Biochemist: What is the starting design, and how does it sit? The target is a thiol-disulfide isomerase/thioredoxin from Weeksellaceae: MKKIILGVAVLVFAISCKKENKTIDATPELVENTAPEIENSTESNNLPEFSTEKMADYLADKKNDTLYVTNFFATWCGPCMQEIPHFIAKKKELKDQPVKFTFVSIDEKKDWGTKVVDFAAKNDLAKNIVLLDGQNLDEAFFKNNFQTWDGSGIPFTIIKKGNKREEIFGFTSEETLNQRINILQK

The binder is a nanobody, numbered sequentially rather than by an antibody scheme: EVQLVESGGGLVQPGGSLRLSCTTSTSVLSLSYVGWYRQAPGKQRELVASIMFYGRTTYADSMKGRFTISRDNARNTVFLEMNNLTTEDTAVYYCNAKRPTRSLSLIDYWGQGTQVTVSS

Modelled complex:
């Protein structure tokens, strides 16, 4: 049971019906160490949508040595736009290490195919962005997945390796990002 | 500082409808939460409906199905559409917003309220 609490709203999930189109969890065989290898970044301008269940599975502790950096953002969020270049630079620096960067958009659905796709293309993040419908989030989701974050705002970053984690609410400087990654890589 | 201005209250007959508006002085998307509360004479203030910045809405059980919260982000306005009103809905309706601090504490802001009176 995850220990994060402090939800503000409790409602049922509504899940996009797109998840039925395909059985992707078994093909390129099984990225046993990560879900964010989003396979069709070059073929499609559609970014993958995660259900809250899939997002929780992605955030769960892993039995591997990979460090996972997960950033929650929206294209309308000024501080998010200011910090994401820090994450992109760090992603590039660590490209040969077992580190995975995932950017979770909580933009409204009407903007997924336009603003979020354009952002992904402009920043070369099509393979790293997943879509999460904010209307499906509730108190249980936040309590189960985070120690400190109740969804009160963005940006928010969680960095995990094994059963260790660092959580950052608000703007993340390069120095803070470096420090928190270093703590977990030791 | 966030200022909240409610409007749209008034006198309405039972079975009628009203639409309340709460205009915020800052971007509604920068607020973690915007909610409508009401307080009837002699009663405690109670939640009516709320909307999180990421779009999740919540309703008190007695309002579900009759009231709808929505927002217009371009106009920094949150609405409460109230249908099938009864005399029990007579109250002052308040807009509430919460803004996060860097320590994840929430700062509350309240409007001055708008009177809704349901009587024949």

Structural biologist: All structures and binding outcomes here come from computation, not measurement. In the binder's CDR2, Phe53 rests against target Trp76, Ile106 and the Ser152–Ile154 loop, while Tyr54 and Arg56 meet the target around Gly134–Phe142. CDR1 reaches target Trp76 and Ser152, and CDR3 reaches Thr148 and Phe169. Framework Arg71 forms a salt bridge with target Glu108.

Biochemist: The first round puts asparagine in place of Met52, which grazes target Gly151. What happens?

Structural biologist: Computed binding goes down, and no reliable pose emerges. So light a contact hardly explains that. The starting design remains the running best.

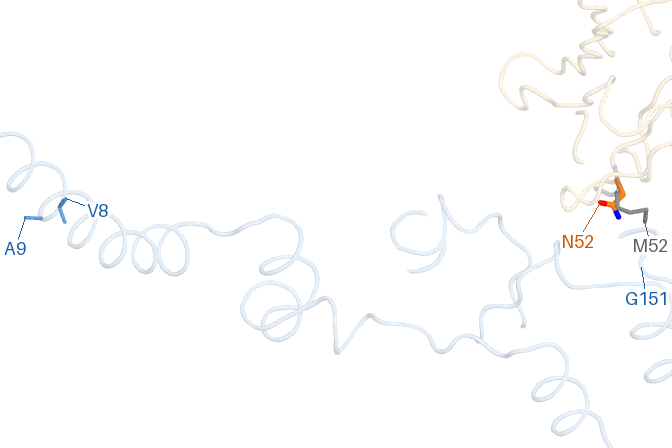
Asparagine in place of Met52 near target Gly151, with the old side chain gray, the new one orange and target residues blue. In every panel, a dashed line is a polar contact in that particular model; the text goes by what most predictions agree on, which may be fewer bonds.

Biochemist: What about phenylalanine in place of Arg56 and leucine in place of Arg99? Arg56 lies against target Gln135 and hydrogen-bonds to the Leu137 backbone; Arg99 has no lasting contact.

Structural biologist: The pair is expected to help and becomes the running best. Phe56 rests on target Leu137 and Asp138, binder Tyr54 gains target Gly151, and Leu99 stays out of contact. The ring may suit the nonpolar leucine surface, but neither substitution can take the credit alone.

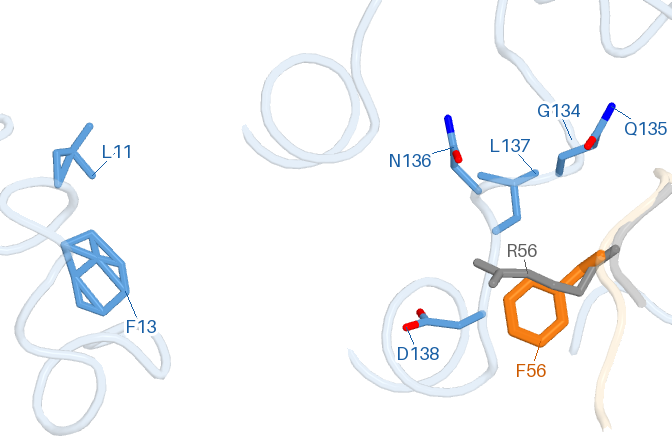
Phenylalanine in place of Arg56, with target Gln135, Leu137 and Asp138.

Biochemist: Next come lysine in place of Met52, arginine in place of Phe56, leucine in place of Pro100 and glycine in place of Leu104. On the target, Met52 brushes Gly151, Phe56 covers Leu137 and Asp138, Pro100 skims Ser152 and Phe169, and Leu104 leans on Phe169.

Structural biologist: This is expected to be a much weaker binder, so it is dropped. Without a dependable pose, the cause cannot be singled out.

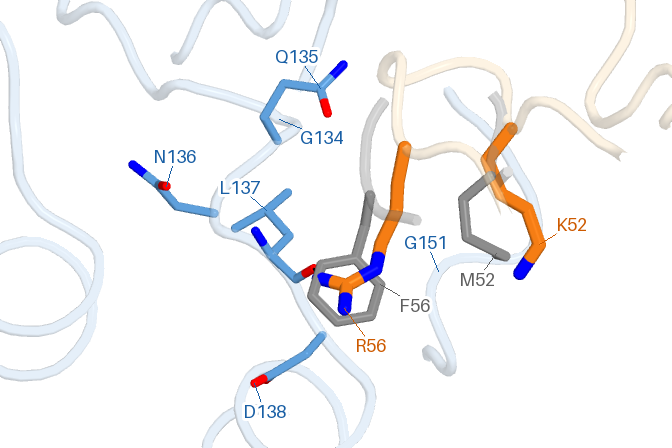
Arginine in place of Phe56 and lysine in place of Met52, with target Leu137, Asp138 and Gly151.

Biochemist: And isoleucine in place of Thr57, which has no regular contact with the target?

Structural biologist: It is predicted to stabilize the complex and joins the running best. Ile57 makes no consistent contact either, so the interface offers no explanation.

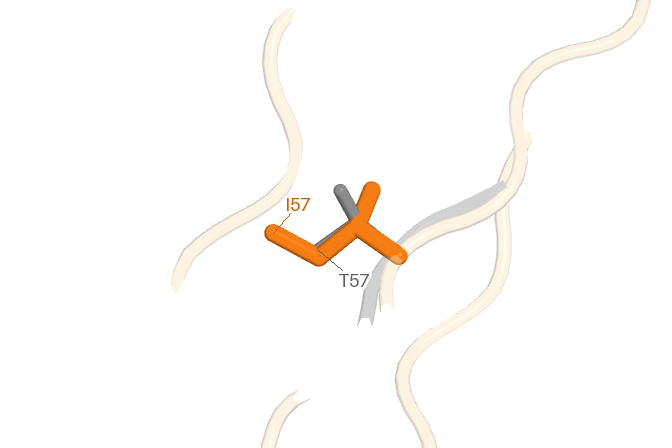
Isoleucine in place of Thr57, with the old binder laid onto the new pose and no target residue close enough to draw.

Biochemist: Now take tyrosine in place of both Met52 and Phe53, glycine in place of Leu104 and threonine in place of Ser105. Met52 grazes target Gly151, Phe53 sits against Trp76, Ile106 and Ser152–Ile154, Leu104 meets Phe169, and Ser105 has no steady partner.

Structural biologist: Computed binding goes up, and all are carried forward. The pose shifts. Tyr53 keeps the old ring's contacts and adds hydrogen bonds to the backbone of target Gly151 and Gly153. Gly104 just brushes target Ser152 and Phe169, while Tyr52 and Thr105 make no lasting contact. The hydroxyl at 53 plausibly anchors the ring, though this round does not isolate it.

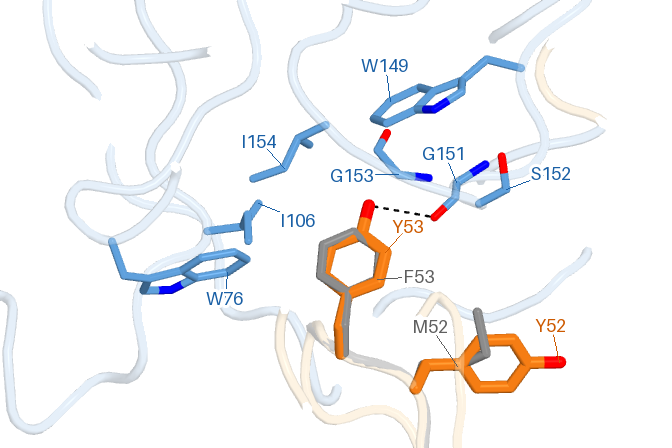
Tyrosine in place of Phe53 and Met52, with target Trp76, Ile106 and Gly151–Ile154.

Biochemist: How about tryptophan in place of Tyr54 and leucine in place of Phe56? Tyr54 touches target Gly134, Leu137, Phe142 and Gly151, with a backbone-to-backbone hydrogen bond to Gln135. Phe56 lies on Leu137 and Asp138.

Structural biologist: Together they are expected to hurt badly and are discarded. No trustworthy pose results. Tryptophan may be too bulky, or leucine may cover too little.

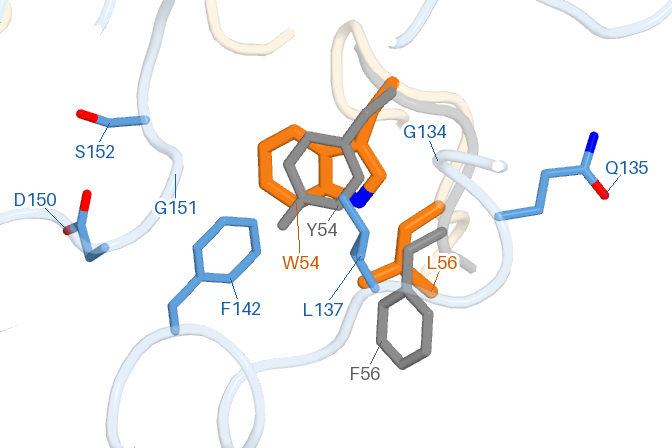
Tryptophan in place of Tyr54 and leucine in place of Phe56, with target Gly134, Leu137 and Phe142.

Biochemist: What does arginine in place of Phe56 do alone, at that contact with target Leu137 and Asp138?

Structural biologist: Computed binding is about the same, and Phe56 stays. The pose moves, Arg56 skims target Gly134, Gln135, Leu137 and Asp138, and binder Tyr54 loses target Gly151. Arginine's long chain and flat tip may stand in for a ring, which cautions against crediting phenylalanine for the second round.

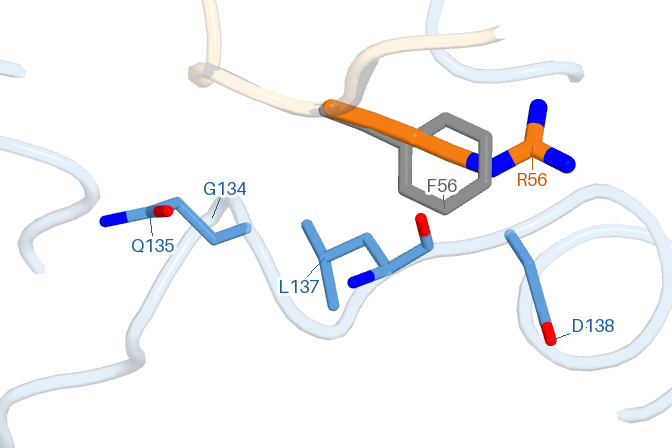
Arginine in place of Phe56 beside target Gly134, Gln135, Leu137 and Asp138, with the old binder laid onto the new pose.

Biochemist: Pro100 now only brushes target Ser152. What follows from methionine in place of Pro100?

Structural biologist: A large predicted destabilization of the complex, so proline stays. Met100 reaches target Gly153 and Phe169 in a shifted pose, yet added contact does not mean a better fit. Proline's rigidity may hold CDR3 in a useful shape.

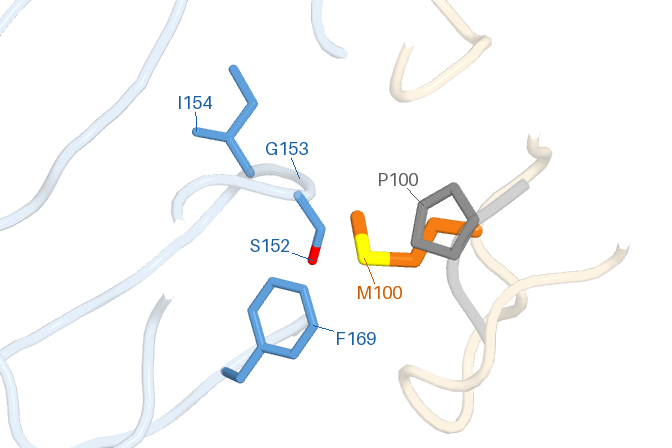
Methionine in place of Pro100, with target Ser152, Gly153 and Phe169.

Biochemist: And threonine in place of Phe56, the ring over target Leu137 and Asp138?

Structural biologist: Computed binding goes down sharply, and it is not kept. The pose is uncertain. Since phenylalanine and arginine both serve, this position may need more reach than short, branched threonine offers.

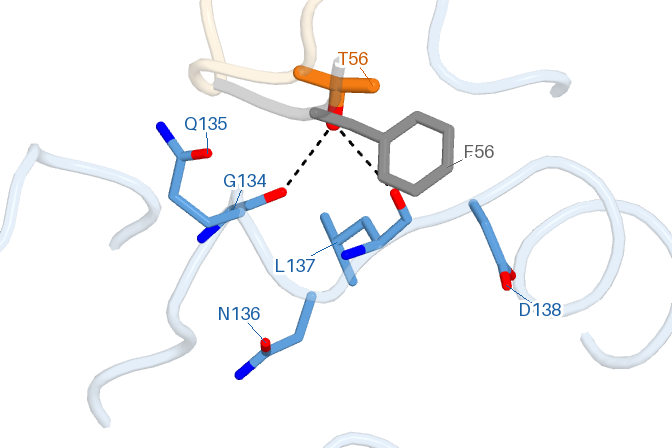
Threonine in place of Phe56, with target Gln135, Leu137 and Asp138.

Biochemist: Consider phenylalanine in place of Tyr54 with glycine in place of Ser103. Tyr54 contacts target Gly134, Gln135, Leu137, Phe142 and Gly151; Ser103 grazes Phe169.

Structural biologist: The variant is expected to be a far weaker binder and is set aside. It finds no convincing pose. The missing hydroxyl could matter, but so could a looser CDR3.

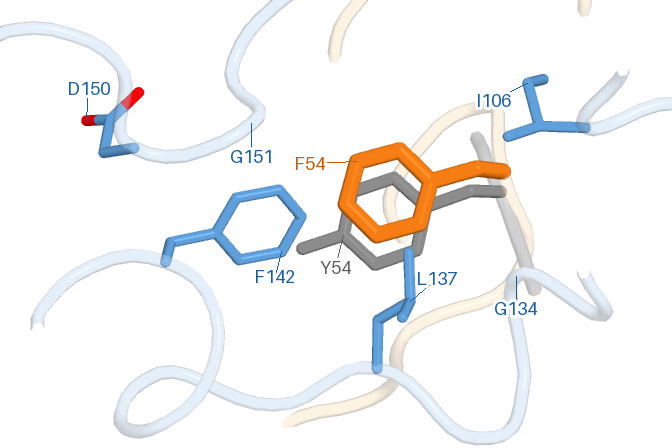
Phenylalanine in place of Tyr54, with target Gly134, Leu137, Phe142 and Gly151.

Biochemist: What about methionine in place of Tyr53, which sits against target Trp76, Ile106 and Gly151–Ile154 and hydrogen-bonds to that loop?

Structural biologist: It is expected to hurt greatly, so tyrosine stays. In a shifted pose, Met53 still meets target Trp76, Ile106, Gly153 and Ile154, and binder Pro100 gains target Phe169. But the hydrogen bonds and the contacts with Gly151 and Ser152 are gone. Nonpolar bulk apparently cannot replace a ring bearing a hydroxyl.

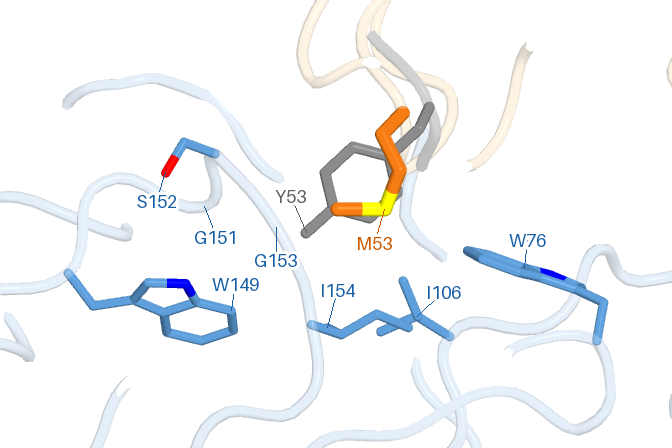
Methionine in place of Tyr53, with target Trp76, Ile106 and Gly151–Ile154.

Biochemist: Ser32 touches target Ser152 and hydrogen-bonds to its backbone. How does tyrosine in place of Ser32 fare?

Structural biologist: It is predicted to destabilize the complex severely and is dropped. No clear pose forms, probably because the ring is too large for such a close approach.

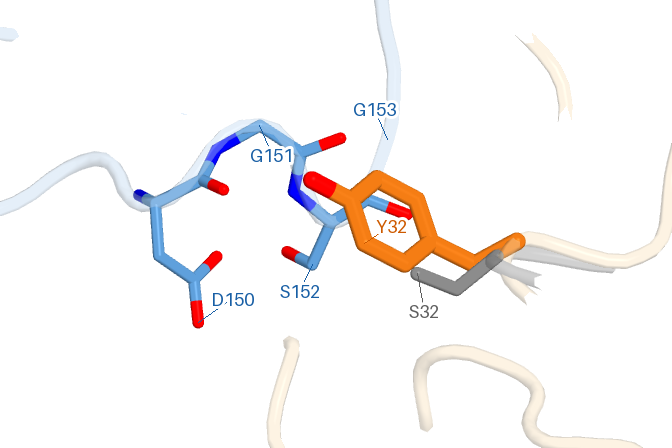
Tyrosine in place of Ser32 near target Asp150–Gly153, with the variant laid onto the earlier pose.

Biochemist: Then histidine in place of Gly55 and leucine in place of Gly104? Gly55 skims target Gly134 and Gln135; Gly104 skims Ser152 and Phe169.

Structural biologist: Computed binding goes down steeply, and both glycines stay. There is no reliable pose. Earlier designs accommodate leucine at 104, so suspicion falls on histidine crowding the CDR2 turn, though it is not tested alone.

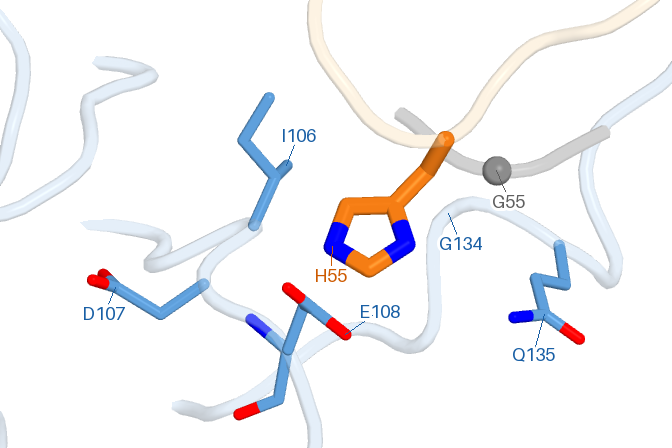
Histidine in place of Gly55, with target Ile106, Glu108, Gly134 and Gln135.

Biochemist: Another round combines serine in place of Leu29, glutamate in place of Tyr54, leucine in place of Phe56 and tyrosine in place of Gly104. On the target, Leu29 rests on Trp76, Tyr54 on the patch around Leu137 and Phe142, and Phe56 on Leu137 and Asp138, while Gly104 brushes Ser152 and Phe169.

Structural biologist: A much weaker binder is expected, and none is kept. The pose is unresolved. Putting polar groups against nonpolar surfaces could explain it, but the effects are entangled.

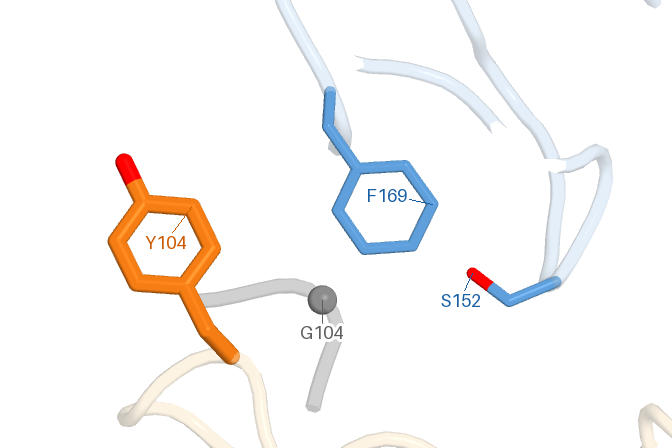
Tyrosine in place of Gly104 near target Ser152 and Phe169, with the variant laid onto the earlier pose.

Biochemist: And threonine in place of Ser32, at that backbone hydrogen bond with target Ser152?

Structural biologist: That is expected to help, and it enters the running best. The pose adjusts, with Thr32 preserving both the contact and the hydrogen bond. Its extra methyl may improve the fit or steady the hydroxyl without tyrosine's bulk.

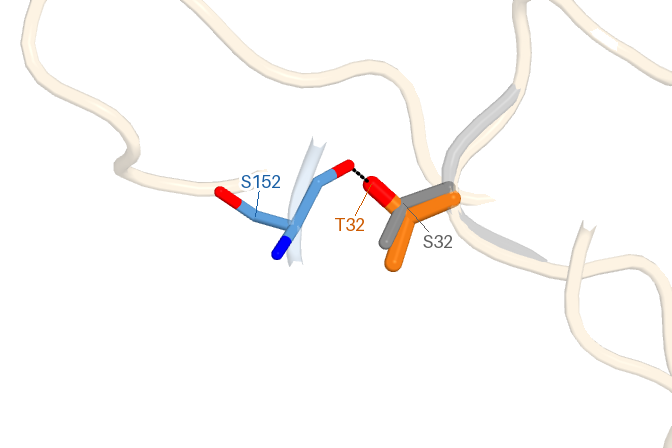
Threonine in place of Ser32, with target Ser152.

Biochemist: What of proline in place of Tyr53 and arginine in place of Ser103? Tyr53 contacts target Trp76, Ile106 and Gly151–Ile154, and Ser103 lightly touches Phe169.

Structural biologist: Computed binding goes down a long way, and the pair is discarded. No credible pose appears. Losing the tyrosine is the likely cause, given the methionine result, though arginine may contribute.

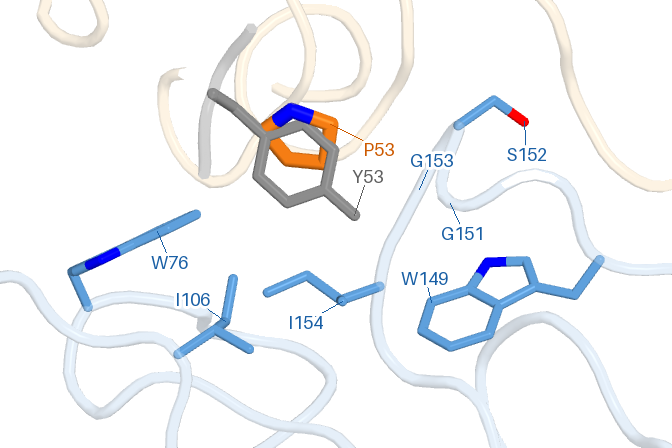
Proline in place of Tyr53, with target Trp76, Ile106 and Gly151–Ile154.

Biochemist: Which design is best overall?

Structural biologist: The one carrying Thr32, Tyr52, Tyr53, Phe56, Ile57, Leu99, Gly104 and Thr105. It is expected to be a far stronger binder than the start, and its interface is predicted with confidence: EVQLVESGGGLVQPGGSLRLSCTTSTSVLSLTYVGWYRQAPGKQRELVASIYYYGFITYADSMKGRFTISRDNARNTVFLEMNNLTTEDTAVYYCNAKLPTRSGTLIDYWGQGTQVTVSS

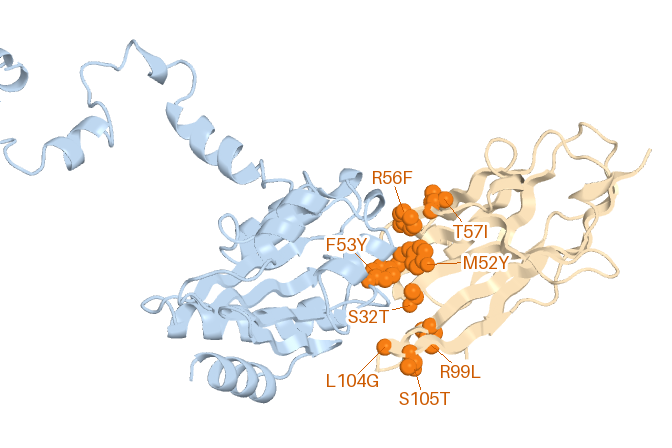
The whole final complex, with the target pale blue, the binder pale orange and side chains that differ from the start as orange spheres.

Biochemist: So what does this target want from a binder?

Structural biologist: The predictions favor tyrosine at binder position 53, lying against target Trp76 and Ile106 and hydrogen-bonding to the backbone of Gly151 and Gly153. Position 32 suits a small hydroxyl side chain, preferably threonine, facing target Ser152. Position 56 takes something large, phenylalanine or arginine, near target Leu137 and Asp138. Tyr54, against target Leu137 and Phe142, seems worth keeping, although it is never changed alone. Leu29 on target Trp76, Pro100 on Ser152, and framework Arg71 and Asn73 on Glu108 complete the interface.

The predictions argue against a bulky ring at binder position 32, methionine at 53 or 100, threonine at 56 and asparagine at 52. Less certainly, they also discourage adding a side chain at Gly55.